# Shaping a minibinder for a response regulator domain

The target is a response regulatory domain-containing protein from Elusimicrobiota, possibly just one domain of it. Its site combines a largely nonpolar helical surface with an adjoining loop.

Target sequence: MKKRILIVEDEASIIDLLTLVLTREGYEVFSCQTGRDAIATIKKVHPHLVILDVMLPGLDGASIVKIMSEDETLSSIPVIITSALVESEKLFSTHPQVKAFCSKPFVLTDFVAKAKQALGD

Starting minibinder, 70 residues: QSSAEELIRGFRRQLAKAEREGADPDYLISISGYLAELAREESRPVIRDAFRELYEASREQLERARAANQ

Co-folded model of the target and the binder:
Amino acid sequence: MKKRILIVEDEASIIDLLTLVLTREGYEVFSCQTGRDAIATIKKVHPHLVILDVMLPGLDGASIVKIMSEDETLSSIPVIITSALVESEKLFSTHPQVKAFCSKPFVLTDFVAKAKQALGD
Amino acid sequence: QSSAEELIRGFRRQLAKAEREGADPDYLISISGYLAELAREESRPVIRDAFRELYEASREQLERARAANQ
Repeated sequence: MKKRILIVEDEASIIDLLTLVLTREGYEVFSCQTGRDAIATIKKVHPHLVILDVMLPGLDGASIVKIMSEDETLSSIPVIITSALVESEKLFSTHPQVKAFCSKPFVLTDFVAKAKQALGD
Repeated sequence: QSSAEELIRGFRRQLAKAEREGADPDYLISISGYLAELAREESRPVIRDAFRELYEASREQLERARAANQ
């Protein structure tokens, strides 16, 4: 059974790119375009990894990570943070659920390696 | 393997859409770098040339977007 990855990202072209690359690596990929819907989508999909943009309409990435960490059903799900703002890395540097930070624009081979590592692959 | 052909078809479709609708510069930079790596590592000439063609298309879109903003 394929491991499930949820991409939380408002830009459709970024979703399309990451979906193509991760599906090629053998993952089942889901996406969500707003922060408002992220928690409900996580609960519905039960992903093994969440790839989460910091800057989302509605509820931002830092708030989503905080909510996940406070919910025992979600607190074990690894998170990779994506951001166009390098400075945002410090917001997550000590958060145990955040396994990696990937800046935009992506070095896609590095991104894939970090996703595999977070999943234990 | 057939995976290279899947990437070529997928990126060809995505770049065609990006040309019609405009794309996030982060997307164009990310895909350009990946396509360059794929072309560099690919030993099969037909496949390598397809990756190079896609790389050039992505770079042309990015350069046009940058020129329009200057």

The target's Leu17, Leu20 and Val21 lie beside Pro105, Phe106 and Leu108, with polar residues such as Asp16, Arg24 and Thr109 around them. The binder meets them with its first two helices.

All structures and outcomes here come from computation, with nothing measured in an assay. Each step makes one replacement in the baseline, the best design so far.

## Step 1

Q: With serine in place of Val46, how does the binder compare with the baseline?

A: It is predicted to bind better, and Ser46 is carried forward. Neither side chain, on the binder's third helix, keeps steady contact with the target, so the contacts leave the gain unexplained.

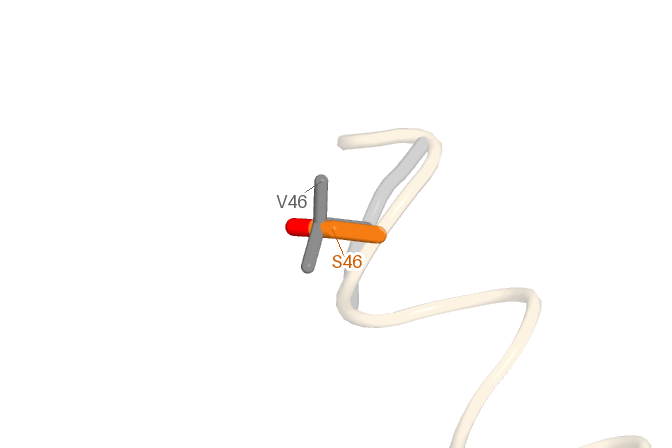
Serine (orange) in place of Val46 (gray), with no target residue near enough to appear in the target's blue. Dashes in these pictures mark polar contacts in a single prediction; the text goes by what most predictions agree on, which may be fewer bonds.

## Step 2

Q: What is the verdict on aspartate in place of Glu37: tighter, looser or the same?

A: Looser, by prediction, so Glu37 stays. From the second helix, glutamate rests against the target's Thr109, while aspartate only grazes it. Being one carbon shorter may leave it short of reach.

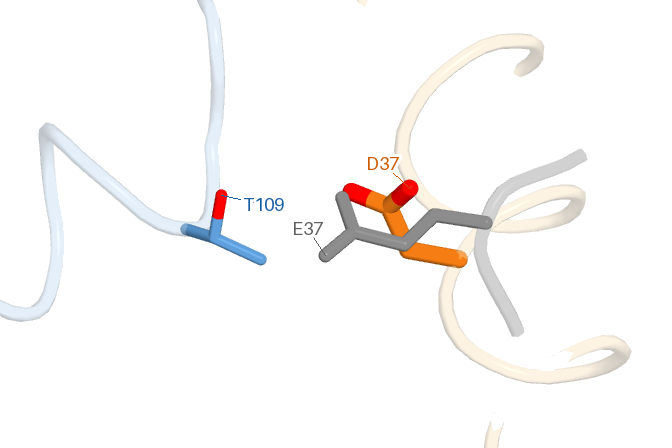
Aspartate in place of Glu37, beside the target's Thr109.

## Step 3

Q: Does leucine in place of Phe11 cost any binding?

A: No, predicted binding holds, though the baseline keeps Phe11. This first-helix ring touches the target's Leu17 and Leu20, and leucine reaches only Leu20. A smaller hydrophobic group apparently suffices.

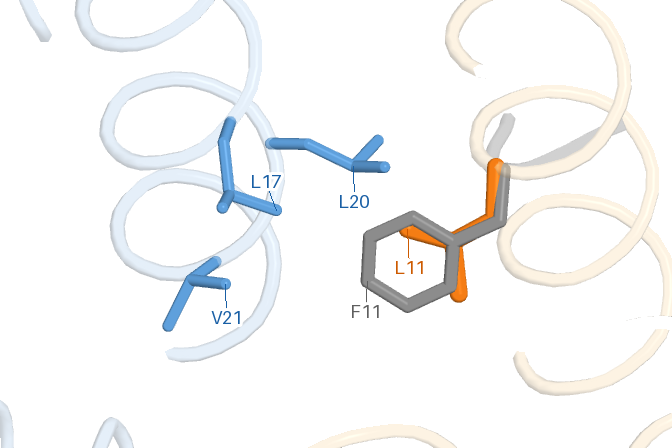
Leucine in place of Phe11, with the target's Leu17, Leu20 and Val21.

## Step 4

Q: How would histidine in place of Tyr55 change the interaction?

A: It would likely change little, the prediction says, and Tyr55 remains. Neither ring has a lasting target contact from this third-helix position.

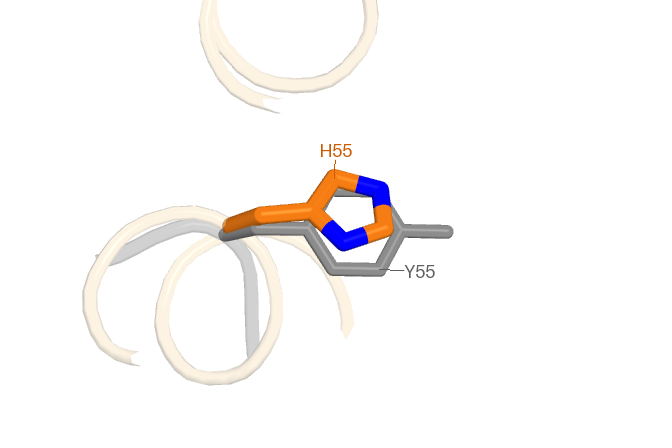
Histidine in place of Tyr55, with no target residue close enough to show.

## Step 5

Q: Does phenylalanine in place of Leu7 compromise binding?

A: Yes, modelled binding weakens, so Leu7 stays. Both residues lie against the target's Leu20 and Arg24 from the first helix. Elsewhere, the binder's Ser3 loses its hydrogen bond to Arg24, and its Asp26 and Ile29 leave the target's Lys104 and Pro105. The bulkier ring may shift how the binder sits.

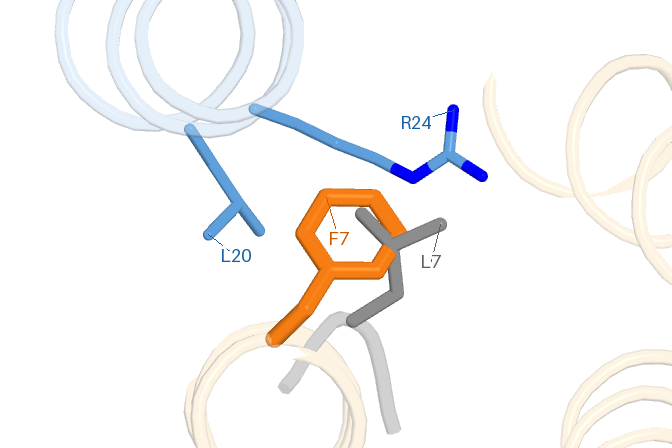
Phenylalanine in place of Leu7, with the target's Leu20 and Arg24.

## Step 6

Q: Should valine in place of Ile31 make the binder worse than the baseline?

A: No, it is expected to bind better, and Val31 joins the baseline. Both second-helix side chains touch the target's Leu17. One carbon fewer may allow a snugger hydrophobic fit, although the contacts show no difference.

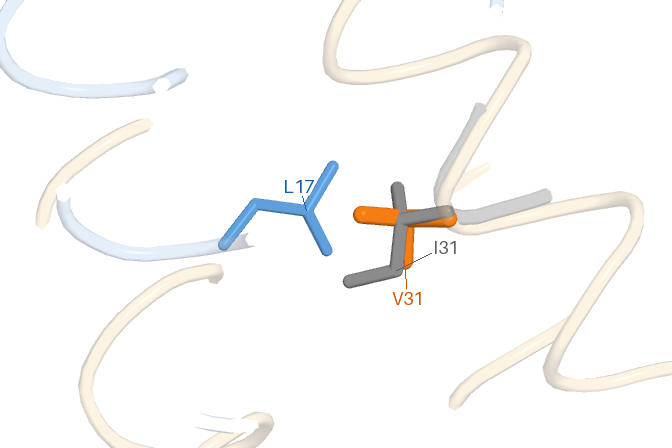
Valine in place of Ile31, against the target's Leu17.

## Step 7

Q: With Val31 present, how does phenylalanine in place of Leu7 compare with the baseline?

A: It is again predicted to bind worse, and Leu7 is retained. The ring still meets the target's Leu20 and Arg24, but the binder's Ser3 loses its hydrogen bond and its Asp24 leaves the target's Glu11. The repeated setback suggests that leucine's shape suits this spot better.

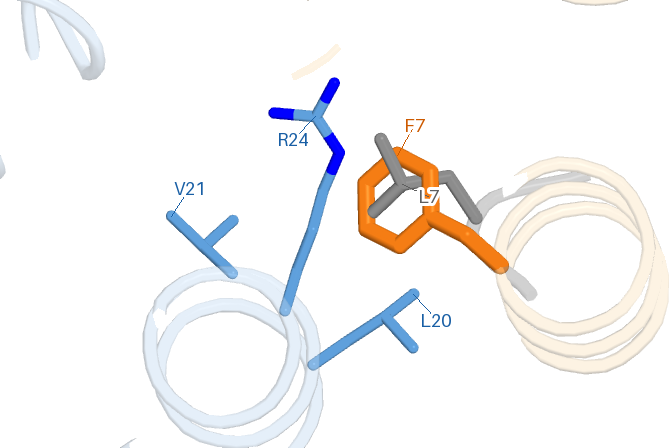
Phenylalanine in place of Leu7, with the target's Leu20, Val21 and Arg24.

## Step 8

Q: Does threonine in place of Tyr27 give tighter, looser or similar binding?

A: Much looser in the prediction, so Tyr27 stays. Tyrosine spans the target's Ser13 and Leu17 from the second helix, whereas threonine reaches only Ser13. The binder's Gln14 moves its backbone hydrogen bond from the target's Asp16 to Ser13, and the binder's Gln14 and Ser30 pick up Leu17 and Leu108, respectively. These adjustments seem unable to replace the broad aromatic surface.

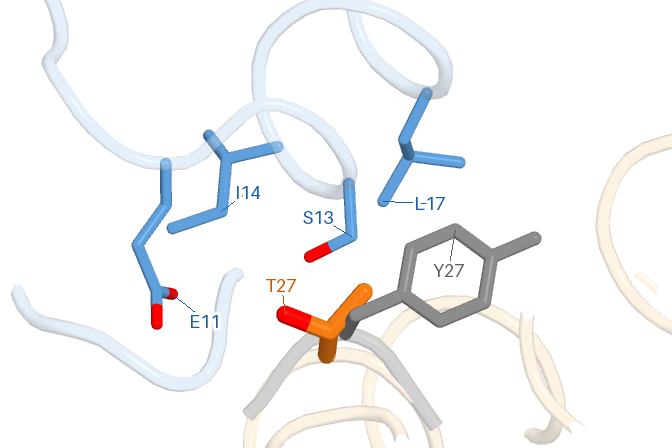
Threonine in place of Tyr27, with the target's Glu11, Ser13, Ile14 and Leu17.

## Step 9

Q: Is there a cost to aspartate in place of Ser3?

A: None is predicted, nor any gain, so Ser3 remains. Near the start of the first helix, serine hydrogen-bonds to the target's Arg24. Aspartate touches that arginine but forms neither a hydrogen bond nor a salt bridge, suggesting that the original bond matters little.

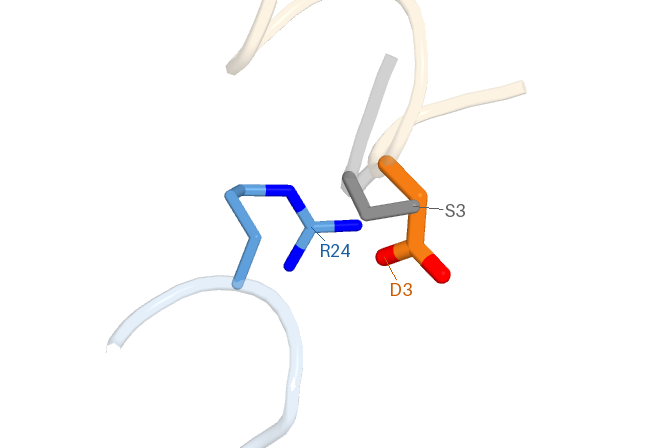
Aspartate in place of Ser3, beside the target's Arg24.

## Step 10

Q: What would tryptophan in place of Phe11 do to the interaction?

A: It would weaken it greatly, by prediction, and Phe11 is kept. Phenylalanine nestles against the target's Leu17 and Leu20, but the tryptophan variant cannot be placed reliably, so its contacts are unknown. The double ring may be too large.

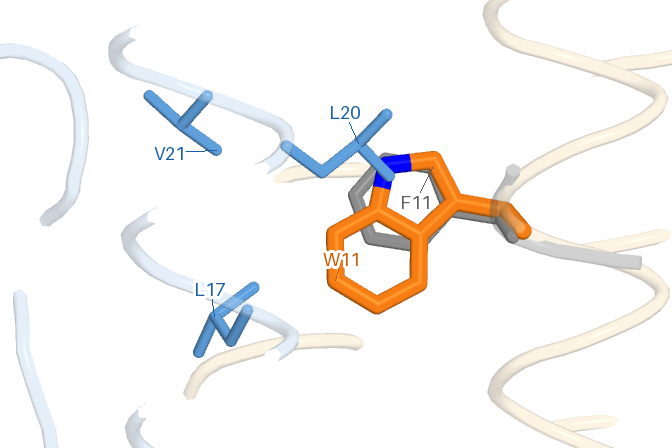
Tryptophan in place of Phe11, overlaid on the earlier design's pose, with the target's Leu17, Leu20 and Val21.

## Step 11

Q: Is binding compromised by methionine in place of Phe11?

A: Yes, computed binding falls, and Phe11 stays. Methionine preserves contact with the target's Leu17 and Leu20. The binder's Tyr27 gains the target's Ile14, while its Asp24 loses the target's Glu11. None of this clearly explains the drop, though a flexible chain may pack less firmly than phenylalanine or leucine.

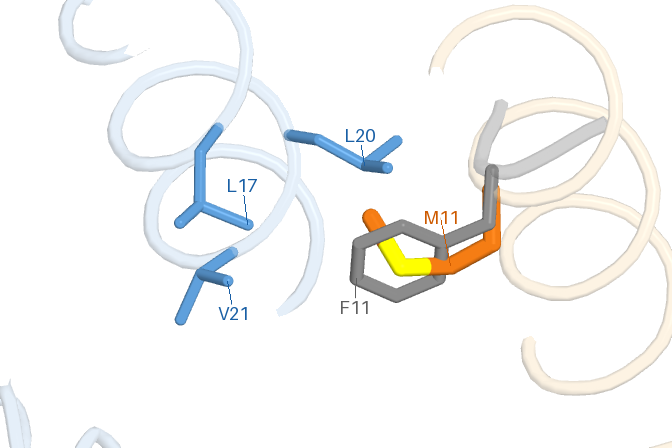
Methionine in place of Phe11, with the target's Leu17, Leu20 and Val21.

## Step 12

Q: Should isoleucine in place of Gln14 leave the binder weaker than the baseline?

A: No, it is predicted to be stronger, and the binder's Ile14 is carried forward. On the first helix, glutamine touches the target's Asp16 and hydrogen-bonds to its backbone. Isoleucine instead leans on the target's Leu17, a natural hydrophobic partner.

The binder's Tyr27 also gains a hydrogen bond to the target's Ser13 backbone and contact with the target's Ile14. The binder's Ser3 loses its hydrogen bond, and its Asp24 moves away from the like-charged target Glu11. Better packing and less repulsion may both contribute.

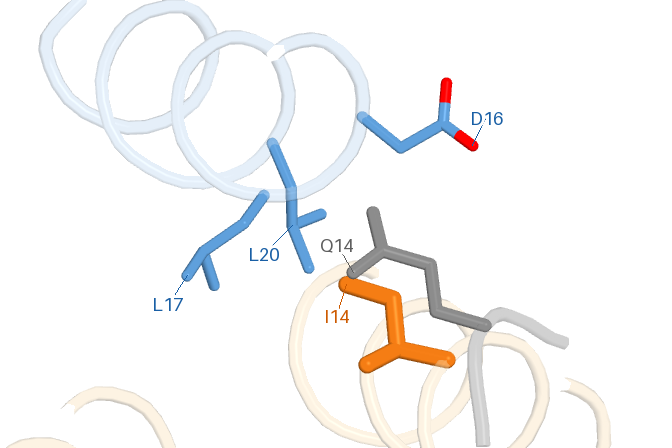
Isoleucine in place of Gln14, with the target's Asp16, Leu17 and Leu20.

## Step 13

Q: How does the binder fare with arginine in place of Tyr27?

A: Its predicted binding is far worse, so Tyr27 remains. Arginine forms a salt bridge with the target's Glu11, hydrogen-bonds to Ser13 and still touches Leu17. It gives up tyrosine's bond to the Ser13 backbone and contact with the target's Ile14. As with threonine, the missing ring is a plausible cause, and a charge pair does not compensate.

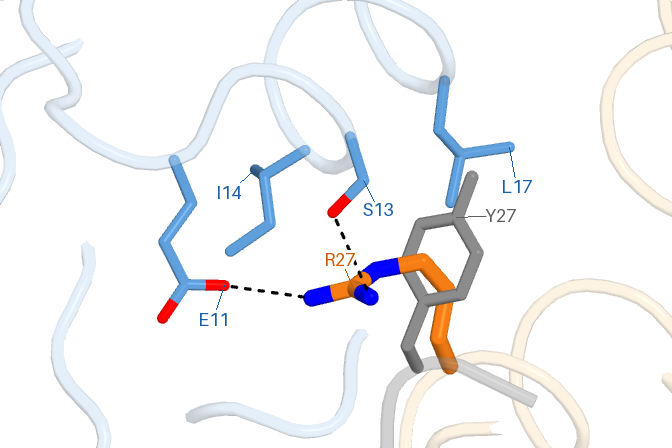
Arginine in place of Tyr27, with the target's Glu11, Ser13, Ile14 and Leu17.

## Step 14

Q: On the current baseline, is leucine in place of Phe11 tighter, looser or the same?

A: About the same, as modelled, and Phe11 stays. Leucine again keeps the target's Leu20 and loses Leu17. Since methionine touches both yet fares worse, shape seems to matter more than the number of neighbours.

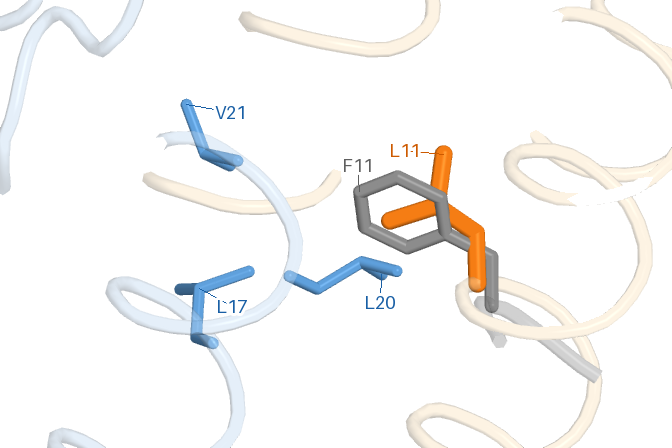
Leucine in place of Phe11, near the target's Leu17, Leu20 and Val21.

## Step 15

Q: Does leucine in place of Gly10 cost anything?

A: Yes, a great deal of predicted binding, so Gly10 is kept. This first-helix glycine only brushes the target's Leu20, while leucine presses against it. The binder's Tyr34 gains a hydrogen bond to the target's Arg24, but its Ile14 leaves Leu17 and its Tyr27 loses the Ser13 backbone bond. The added bulk may wedge the surfaces apart.

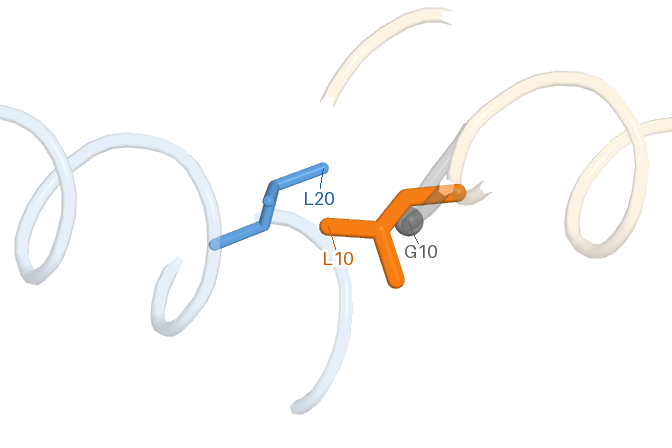
Leucine in place of Gly10, against the target's Leu20.

## Step 16

Q: How would arginine in place of Glu6 affect the interaction?

A: Little change is expected, and Glu6 remains. Either side chain only skims the target's Leu20 from the first helix, which may be why reversing the charge is tolerated. A new hydrogen bond from the binder's Tyr34 to the target's Arg24 brings no evident benefit.

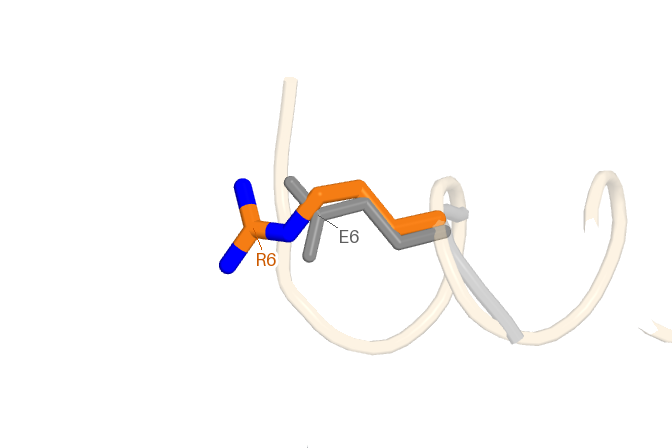
Arginine in place of Glu6, with no target residue near enough to draw.

## Step 17

Q: Does lysine in place of Ser30 compromise binding?

A: Yes, severely in the prediction, so Ser30 stays. From the second helix, serine touches the target's Phe106 and hydrogen-bonds to its backbone. Lysine touches Phe106 and Leu17 but loses that bond, and the binder's Ile29 leaves the target's Pro105. A long, charged chain probably fits poorly in these close, nonpolar surroundings.

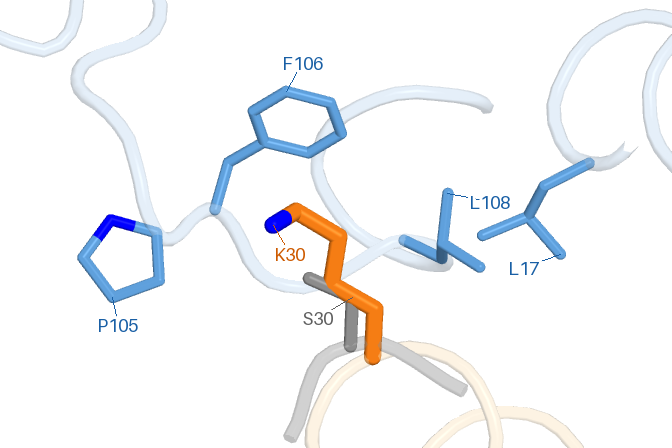
Lysine in place of Ser30, with the target's Leu17, Pro105, Phe106 and Leu108.

## Step 18

Q: Should aspartate in place of Glu37 bind worse than the current baseline?

A: No, it is predicted to bind about equally, and Glu37 is retained. This time aspartate both touches the target's Thr109 and hydrogen-bonds to it, where glutamate only touches it. Compared with step 2, this suggests that the shorter acid is adequate when the pose brings Thr109 within reach.

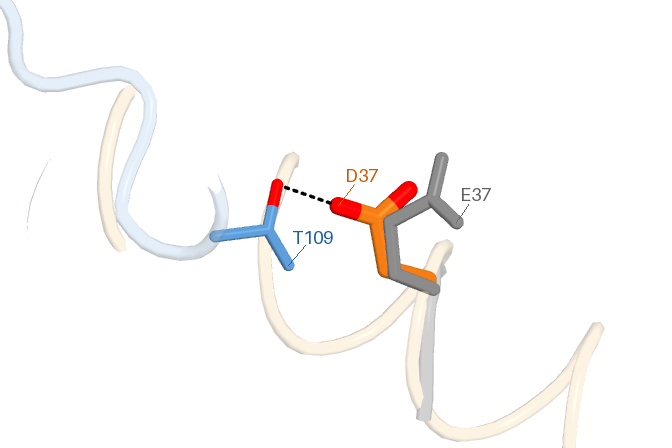
Aspartate in place of Glu37, next to the target's Thr109.

## The resulting design

The best design has isoleucine in place of Gln14, valine in place of Ile31 and serine in place of Val46. It is predicted to bind far better than the start, with a confidently modelled interface.

Final sequence: QSSAEELIRGFRRILAKAEREGADPDYLISVSGYLAELAREESRPSIRDAFRELYEASREQLERARAANQ

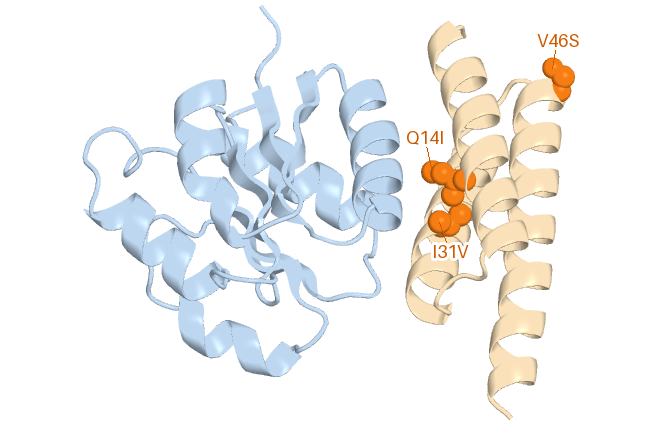
The final complex, with the target pale blue, the binder pale orange and the changed side chains as orange spheres.

## What this target wants

The predictions favor well-fitted hydrophobic cover over the target's Leu17 and Leu20. On the binder, that means leucine at 7, phenylalanine or leucine at 11, isoleucine at 14 and valine at 31, with glycine leaving room at 10. They also favor tyrosine at 27 and a small serine at 30, hydrogen-bonding to the target's backbone at Ser13 and Phe106, respectively.

Glutamate at 37 is the more consistent partner for the target's Thr109. The binder's Lys17 pairs with Asp16, its Asp26 and Ile29 touch Pro105, and its Tyr34 covers Val21, Leu108 and Thr109, though these four positions go untested. Serine is favored at 46 for reasons the contacts do not reveal.

The predictions disfavor extra bulk at binder positions 7, 10 and 11, methionine at 11, lysine at 30, and trading the Tyr27 ring for a small or charged side chain. An added contact or salt bridge is not expected to help if it disturbs the surrounding fit.